# A minibinder for a DUF1491 domain-containing protein

A tryptophan on a helix is the most distinctive residue of this site on a DUF1491 domain-containing protein from Alphaproteobacteria. The same helix bears isoleucines, a serine and an arginine, and the site extends to the target's N-terminus. The binder is a helical protein of 69 residues.

Target sequence: MSLKAKMIVDIIRWSLERQGIQVYIEHKGDSDAGAIFIKHDKGGGLYDVYHRVNDNNIGKKIQFLKTFKEENLNIFFKKQTDIDGDLWLIEVVSKGFDLHSLFLKQDL

Starting binder: PTEEEIKEGYEFAKELFDLILLVDPKPVFDEELHNLVRKLAKEVLSDKEYKVAIKEFNKFVKEYEEANQ

In silico complex, binder last:
């Protein structure tokens, strides 16, 4: 059985919050199958964006998409939510936390 | 449990364990985390699938803890 989207979001939030990292649900998606995007506020108006992809590769469940300037990110997510209102958008707020290294463990 | 129930319980436990390690490089498998796992498993699995999932999850934790002494 594949984990439901809401369970994945709950685990991400619970785990990061235990590590002292603030997590906010900016857009609530479909509990069963909603796509999941994660944005990480790096400071200076820059955001790293990650997407949970299909687990065709057991070693990769979250994939880096792109670094955005805030204005471009707002445009990007407005378009995404207009196309797919069932997506989850999660904000991770932590100064200095290396979310990139955490999510991009490339063990294949 | 049937073969399908064993498969479903194992797959749930494996996916959940892998997700926990993805978002926390050094998790502490304390009672709070085990309670969360039981709650999530109870919400979606049959009684027989649940028992399999908890058994398999605890096995993954034991193996992880032994490997990371």
């Amino acid at each position: 059985m594949s984990l439901k989207a809401k369970m994945i979001v709950d685990i991400i939030r619970w785990s990061l919050e235990r590590q002292g990292i603030q997590v906010y649900i900016e857009h609530k998606g479909d509990s069963d199958a909603g796509a999941i995007f994660i944005k990480h506020d790096k400071g200076g108006g820059l955001y790293d964006v990650y997407h949970r992809v299909n687990d065709n590769n057991i070693g990769k469940k979250i994939q880096f998409l792109k670094t955005f300037k805030e204005e471009n990110l707002n445009i990007f997510f407005k378009k995404q939510t207009d196309i797919d209102g069932d997506l989850w958008l999660i904000e991770v707020v932590s100064k200095g936390f290396d979310l990139h290294s955490l999510f991009l463990k490339q063990d294949l | 449990p049937t073969e399908e129930e064993i498969k479903e319980g194992y797959e749930f436990a494996k996916e959940l364990f892998d997700l926990i390690l993805l978002v926390d490089p050094k998790p502490v498998f304390d009672e709070e985390l085990h309670n969360l796992v039981r709650k999530l498993a109870k919400e979606v699995l049959s009684d027989k699938e649940y028992k399999v999932a908890i058994k398999e999850f605890n096995k993954f934790v034991k193996e992880y803890e032994e490997a990371n002494q």

All structures and outcomes here are predictions from a model, and none has been checked in the laboratory. Each design is made from the reference, the best design so far, and compared with it. Changes are always in the binder, and target residues are marked as such.

## L19→M

Q: What does L19→M do in the binder's first helix?

A: It makes a poorer predicted binder and is dropped. Methionine meets target I8 and I11 as leucine does, but binder L36 loses touch with target I11. The branched, less flexible leucine may fit these isoleucines more snugly.

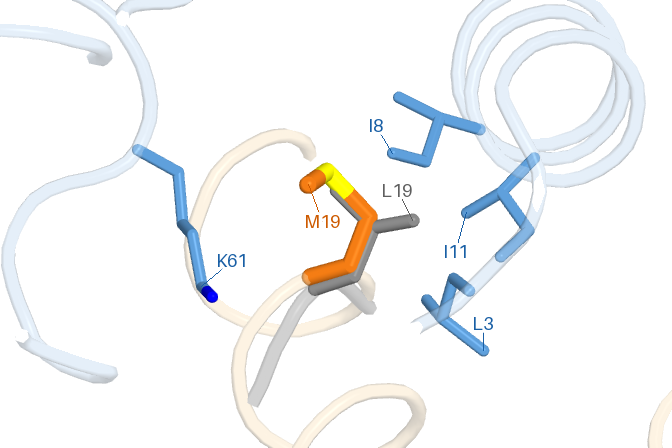
L19→M near target I8 and I11, with the old side chain gray, the new one orange and target residues blue. Only one of the repeated predictions is pictured each time, with dashes for its possible hydrogen bonds; the text goes by what most predictions agree on, which may be fewer bonds.

## P25→D

Q: How does P25→D fare in the loop after that helix?

A: Computed binding goes up, and this design becomes the reference. Aspartate keeps proline's contact with target L102 and adds a salt bridge to target K105, while the backbone of binder D24 gains a hydrogen bond to the same lysine. A negative charge near this positive side chain plausibly helps.

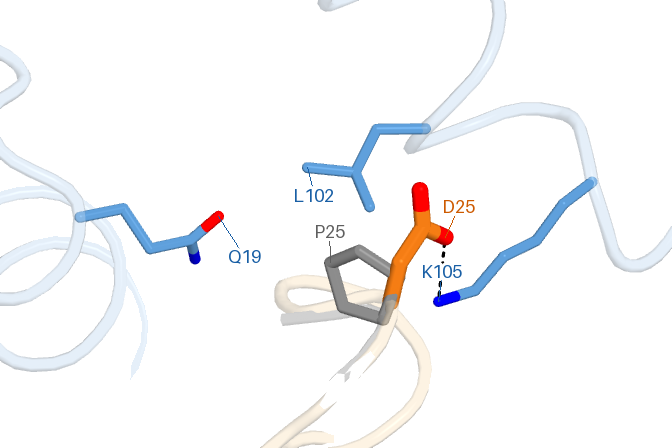
P25→D with target Q19, L102 and K105.

## E11→I

Q: What follows from E11→I in the first helix?

A: Computed binding holds steady, so E11 stays. A hydrogen bond to the backbone of target M1 gives way to nonpolar contact with that residue. New hydrogen bonds from binder E8 and E15 to the target's N-terminus may compensate.

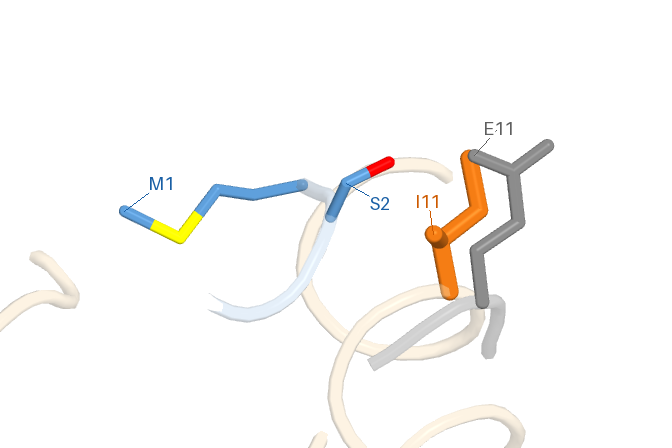
E11→I with target M1 and S2.

## E15→K/L22→I

Q: And E15→K/L22→I, both in the first helix?

A: This is a much poorer predicted binder, and neither change is kept. Reversing the charge at position 15 removes a salt bridge to target K60 and moves a hydrogen bond from the backbone of target L3 to that of M1. I22 still touches target I62 and adds Q106. Lysine beside lysine may be unfavorable, but the two changes cannot be separated here.

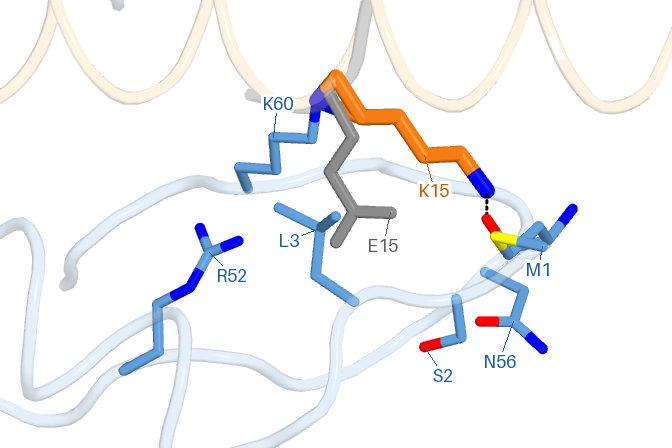
E15→K with target M1, L3, R52 and K60.

## V23→L/D24→F

Q: What comes of V23→L/D24→F, where the first helix ends?

A: Computed binding goes down sharply, and the pair is discarded. L23 reaches target I11, and F24 lies against target W14 and S15. However, the backbone hydrogen bonds from these positions to target S15, Q19 and K105 disappear, as does the salt bridge of binder E15. The added bulk may displace this turn.

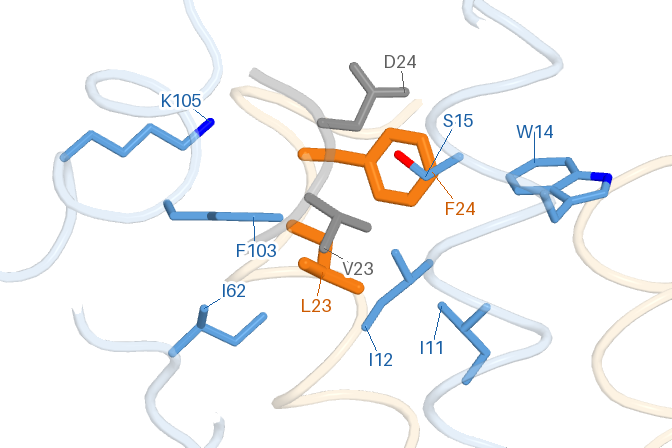
V23→L/D24→F with target I11, W14, S15 and F103.

## D24→Q

Q: How does the loop take D24→Q?

A: The result is a poorer predicted binder, so D24 remains. Glutamine keeps the backbone hydrogen bond to target K105 but touches target S15 instead of Q19. Binder V23 loses its hydrogen bond to target S15, and binder D25 leaves target L102, suggesting that the loop shifts.

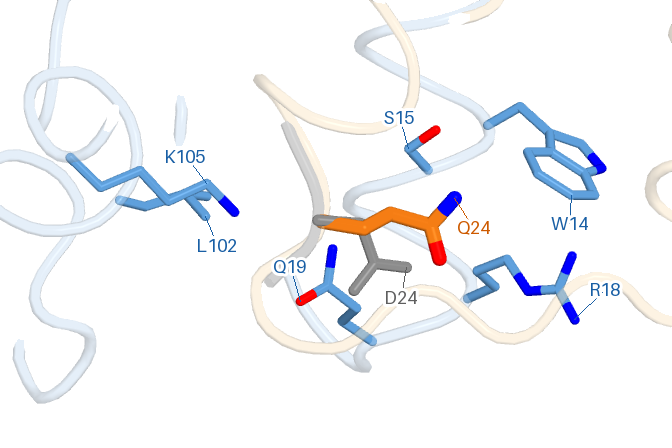
D24→Q with target S15, Q19 and K105.

## E15→Y/V44→Y

Q: What happens with E15→Y/V44→Y, a tyrosine in each helix?

A: Computed binding goes down a long way, and the reference stands. Y15 touches target L3 and I8 and hydrogen-bonds to target R52, but gives up the bonds to target K60 and the L3 backbone. Y44 keeps target K4 and M7 and loses M1. Either ring could be a poor fit.

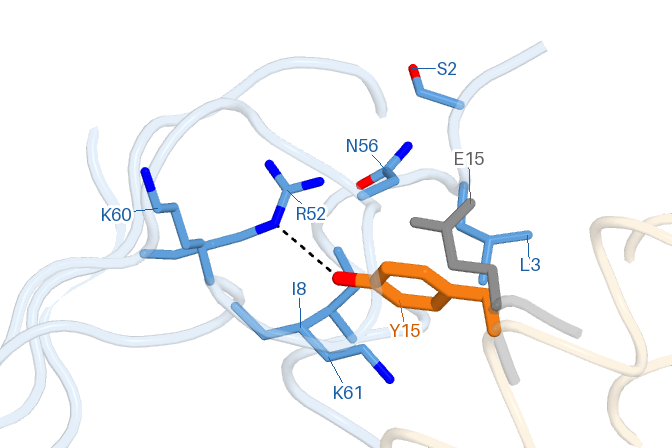
E15→Y with target L3, I8, R52 and K60.

## D30→Y/L36→E

Q: Where does D30→Y/L36→E, in the loop and second helix, lead?

A: It leads to a far poorer predicted binder, which is set aside. Y30 rests against target R18 without aspartate's salt bridge, although binder D24 forms one instead. E36 has no lasting contact, whereas leucine touches target I11 and W14. A carboxylate probably suits that nonpolar surface badly, though both changes may contribute.

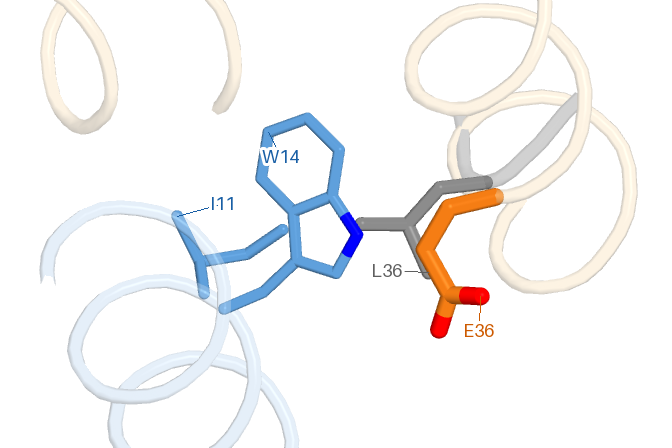
L36→E with target I11 and W14.

## D30→L

Q: What is the effect of D30→L in the loop?

A: Computed binding goes down, and D30 is retained. Leucine loses the salt bridge to target R18 and finds no other partner. Binder D24 again pairs with the arginine but leaves target Q19, so it seems an incomplete substitute.

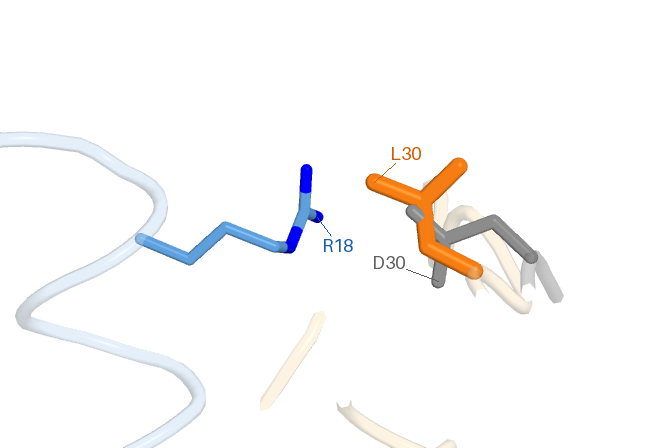
D30→L with target R18.

## E15→K/L36→F

Q: How does E15→K/L36→F compare?

A: Computed binding is about level, and the reference is unchanged. K15 again lacks the salt bridge to target K60, while F36 covers target I11 and W14 as leucine does. Lysine at 15 therefore need not be costly. Either phenylalanine offsets it, or L22→I accounts for much of the earlier drop.

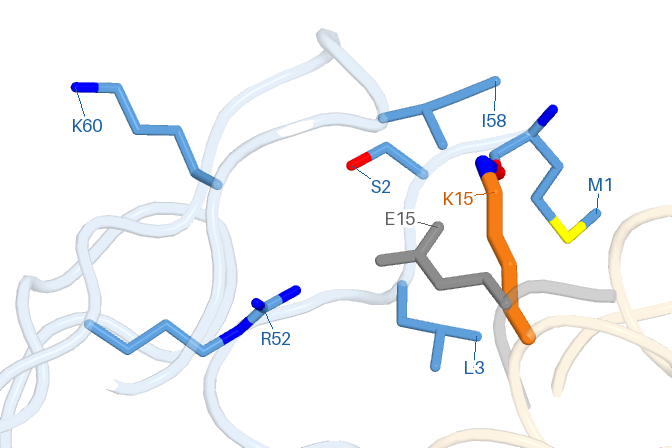
E15→K with target M1, L3, R52 and K60.

## L16→A/D24→Q

Q: What about L16→A/D24→Q, in the first helix and loop?

A: It is neither a better nor a poorer predicted binder, and is not carried forward. A16 loses target I11 and only grazes target L3. Q24 hydrogen-bonds to target S15, while binder D25 loses its salt bridge. Since D24→Q alone is unfavorable, alanine may compensate, perhaps through the new contacts of binder E8, E11 and F12 with target M1.

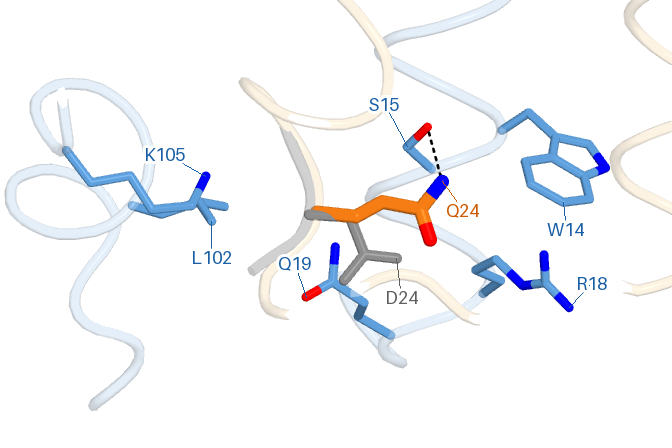
D24→Q with target S15, Q19 and K105.

## L36→D

Q: What does L36→D do in the second helix?

A: Computed binding goes down, so the change is dropped. Aspartate still touches target W14 but no longer I11, and a new salt bridge from binder E32 to target R18 does not rescue it. As with glutamate, the likely cost is a charge beside nonpolar side chains.

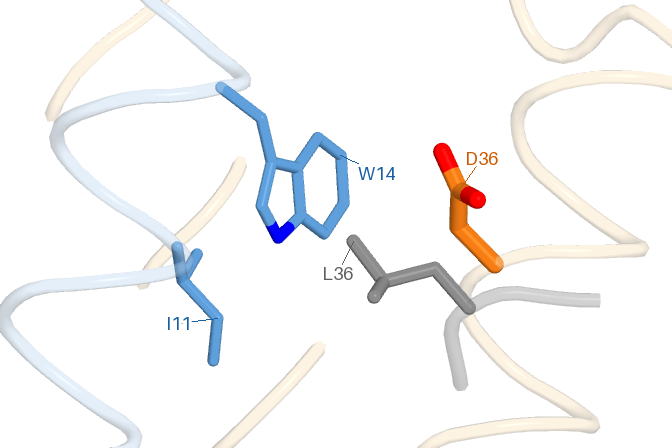
L36→D with target I11 and W14.

## E8→R

Q: How does E8→R fare early in the first helix?

A: Computed binding hardly moves, and E8 stays. Arginine loses the hydrogen bond to the backbone of target M1 but still lies against that residue, which binder E11 and F12 now touch too.

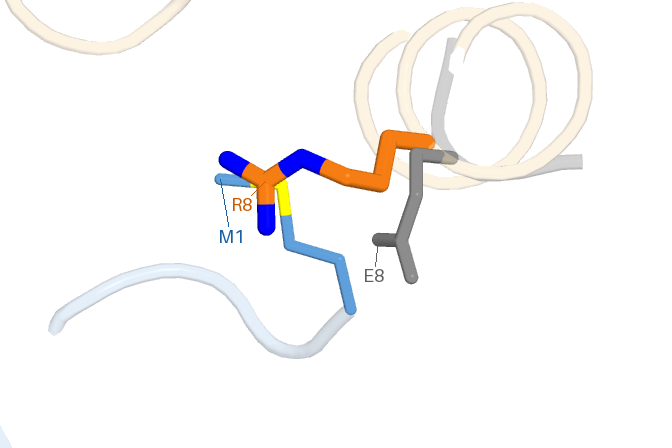
E8→R with target M1.

## E8→I

Q: And E8→I at the same position?

A: This is an equivalent predicted binder and is not adopted. Isoleucine forms no hydrogen bond and only brushes target M1, while binder F12 gains target M7. Glutamate's contacts appear dispensable.

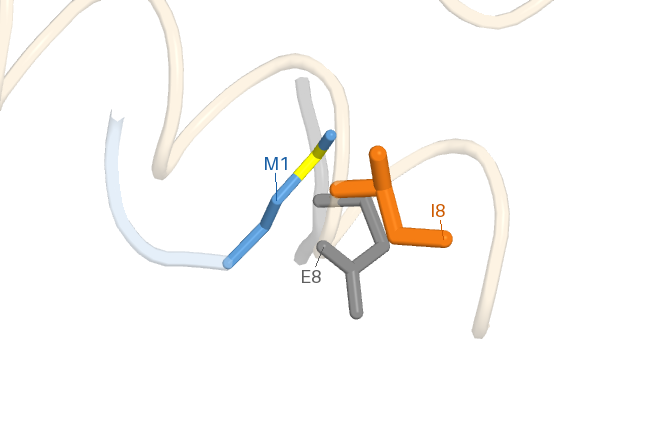
E8→I with target M1.

## D30→F/L33→I

Q: What results from D30→F/L33→I, in the loop and second helix?

A: A much poorer predicted binder results, and both changes are discarded. F30 abandons target R18 and makes no stable contact, while I33 keeps leucine's contact with target W14. The lost salt bridge is a likely contributor, as in D30→L, but isoleucine's share is unknown.

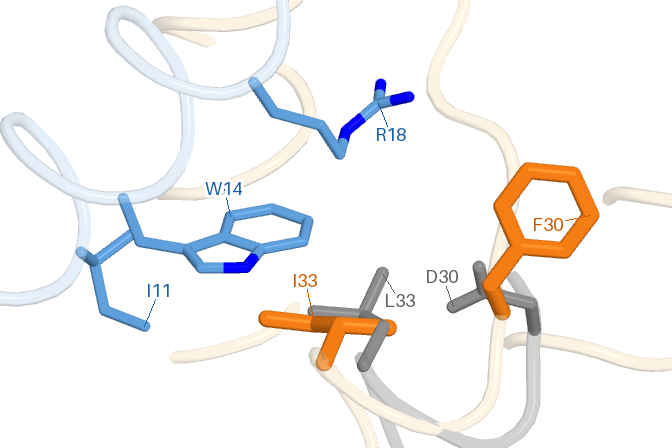
D30→F/L33→I with target I11, W14 and R18.

## E8→K

Q: What does E8→K bring?

A: Computed binding is essentially unchanged, as is the reference. Lysine touches target M1 without glutamate's hydrogen bond. Position 8 seems indifferent to charge.

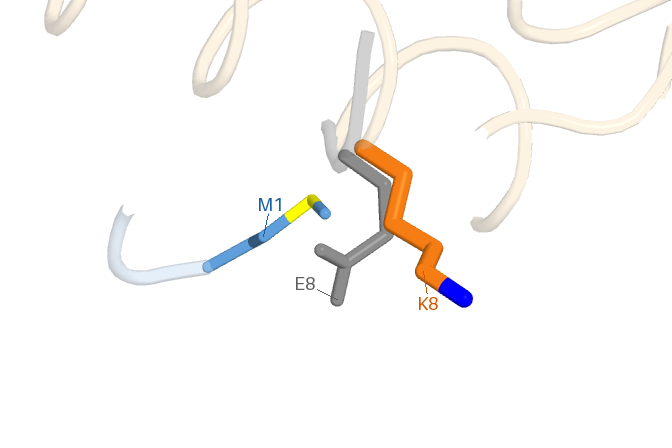
E8→K with target M1.

## V23→T/L36→T

Q: How does V23→T/L36→T, a threonine in each helix, turn out?

A: It is a better predicted binder and becomes the reference. T23, similar in size to valine, hydrogen-bonds to target S15 through its side chain rather than its backbone, keeps the bond to target Q19, and trades target F103 for I12. T36 touches target W14 but not I11, just as aspartate does, which suggests that aspartate's problem is its charge. Binder E32 and L33 also engage target R18. Neither threonine can be credited alone.

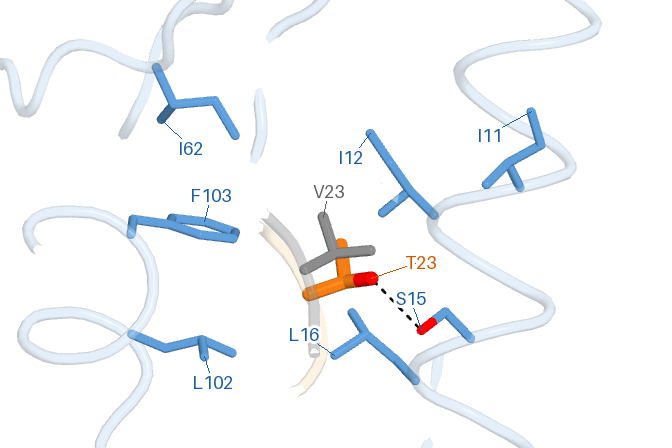
V23→T with target I12, S15 and F103.

## L22→A

Q: What happens with L22→A, late in the first helix?

A: Computed binding goes up, making this the new reference. Leucine lies against target I62, F103 and Q106, whereas alanine only skims target L102, F103 and Q106. Binder I20 now reaches target W14. Less bulk may let the helix settle, though the contacts do not fully explain the gain.

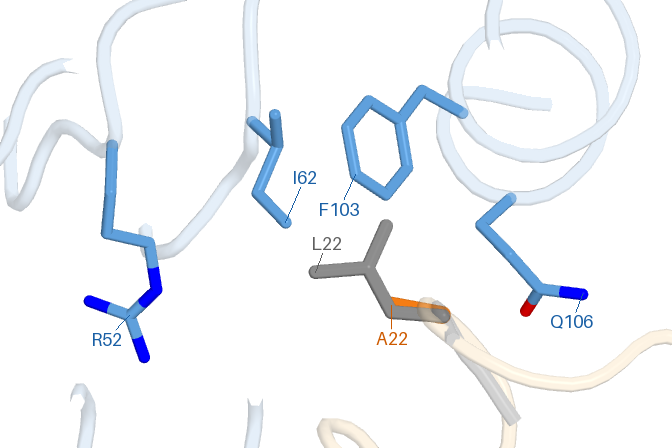
L22→A with target I62, F103 and Q106.

## E15→Q/T23→F

Q: What comes of E15→Q/T23→F in the first helix?

A: The design is a poorer predicted binder and is not kept. Q15 hydrogen-bonds to the backbone of target M1 and L3 but loses the salt bridges to target R52 and K60. F23 reaches target I12, L16, I38, I62 and F103, yet loses the bond to target S15, and binder I20 and E32 let go of target W14. Either lost charge or added bulk could be responsible.

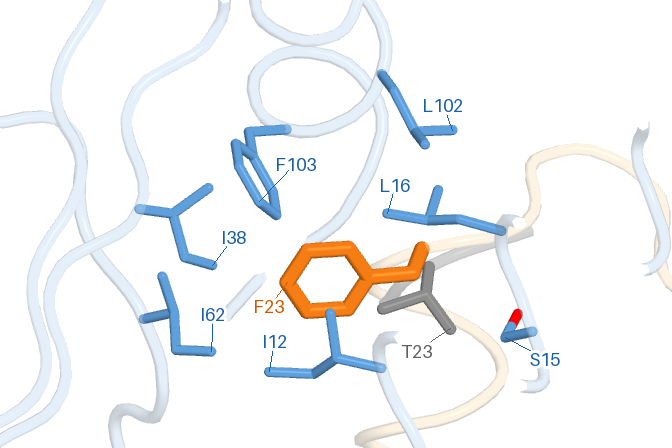
T23→F with target I12, L16, I38, I62 and F103.

## The resulting design

The best design carries L22→A/V23→T/P25→D/L36→T. It is a far better predicted binder than the start, and its interface is modelled with confidence.

Final binder: PTEEEIKEGYEFAKELFDLILATDDKPVFDEELHNTVRKLAKEVLSDKEYKVAIKEFNKFVKEYEEANQ

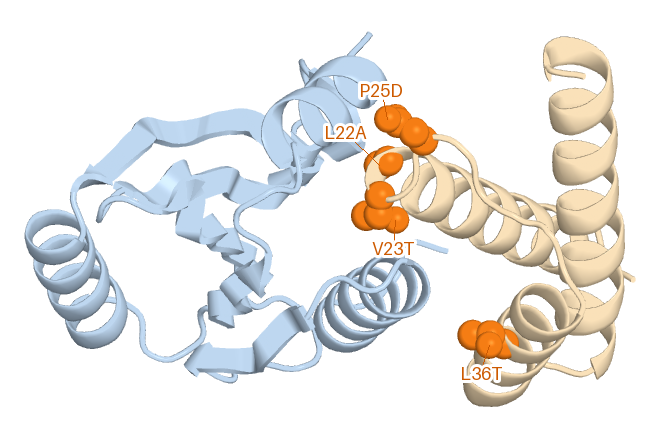
The whole final complex, with the target pale blue, the binder pale orange and side chains that differ from the start as orange spheres.

## What this target wants

The predictions favor nonpolar side chains along the target's helix. Binder L16, L19 and L40 meet target I11, and I20 and L33 meet target W14. Leucine is preferred to methionine at 19, while alanine at 16 is tolerated alongside D24→Q. Position 36 takes leucine, or threonine or phenylalanine in the pairs tried, but acids there are best avoided.

Where the first helix ends, the predictions favor small residues: alanine at 22 and, together with T36, threonine at 23 facing target S15. Designs with larger side chains at 23 have lower computed binding, though each has a second change.

In the loop, aspartate is favored at 24, 25 and 30. D30 pairs with target R18, and every replacement tried comes with lower computed binding. D25 sits by target L102, although its salt bridge to target K105 does not persist in the final model.

Glutamate at 15, facing target R52 and K60, is a sensible choice, but its contribution is never isolated. Positions 8 and 11, beside target M1, accept the changes tried with little effect on predicted binding.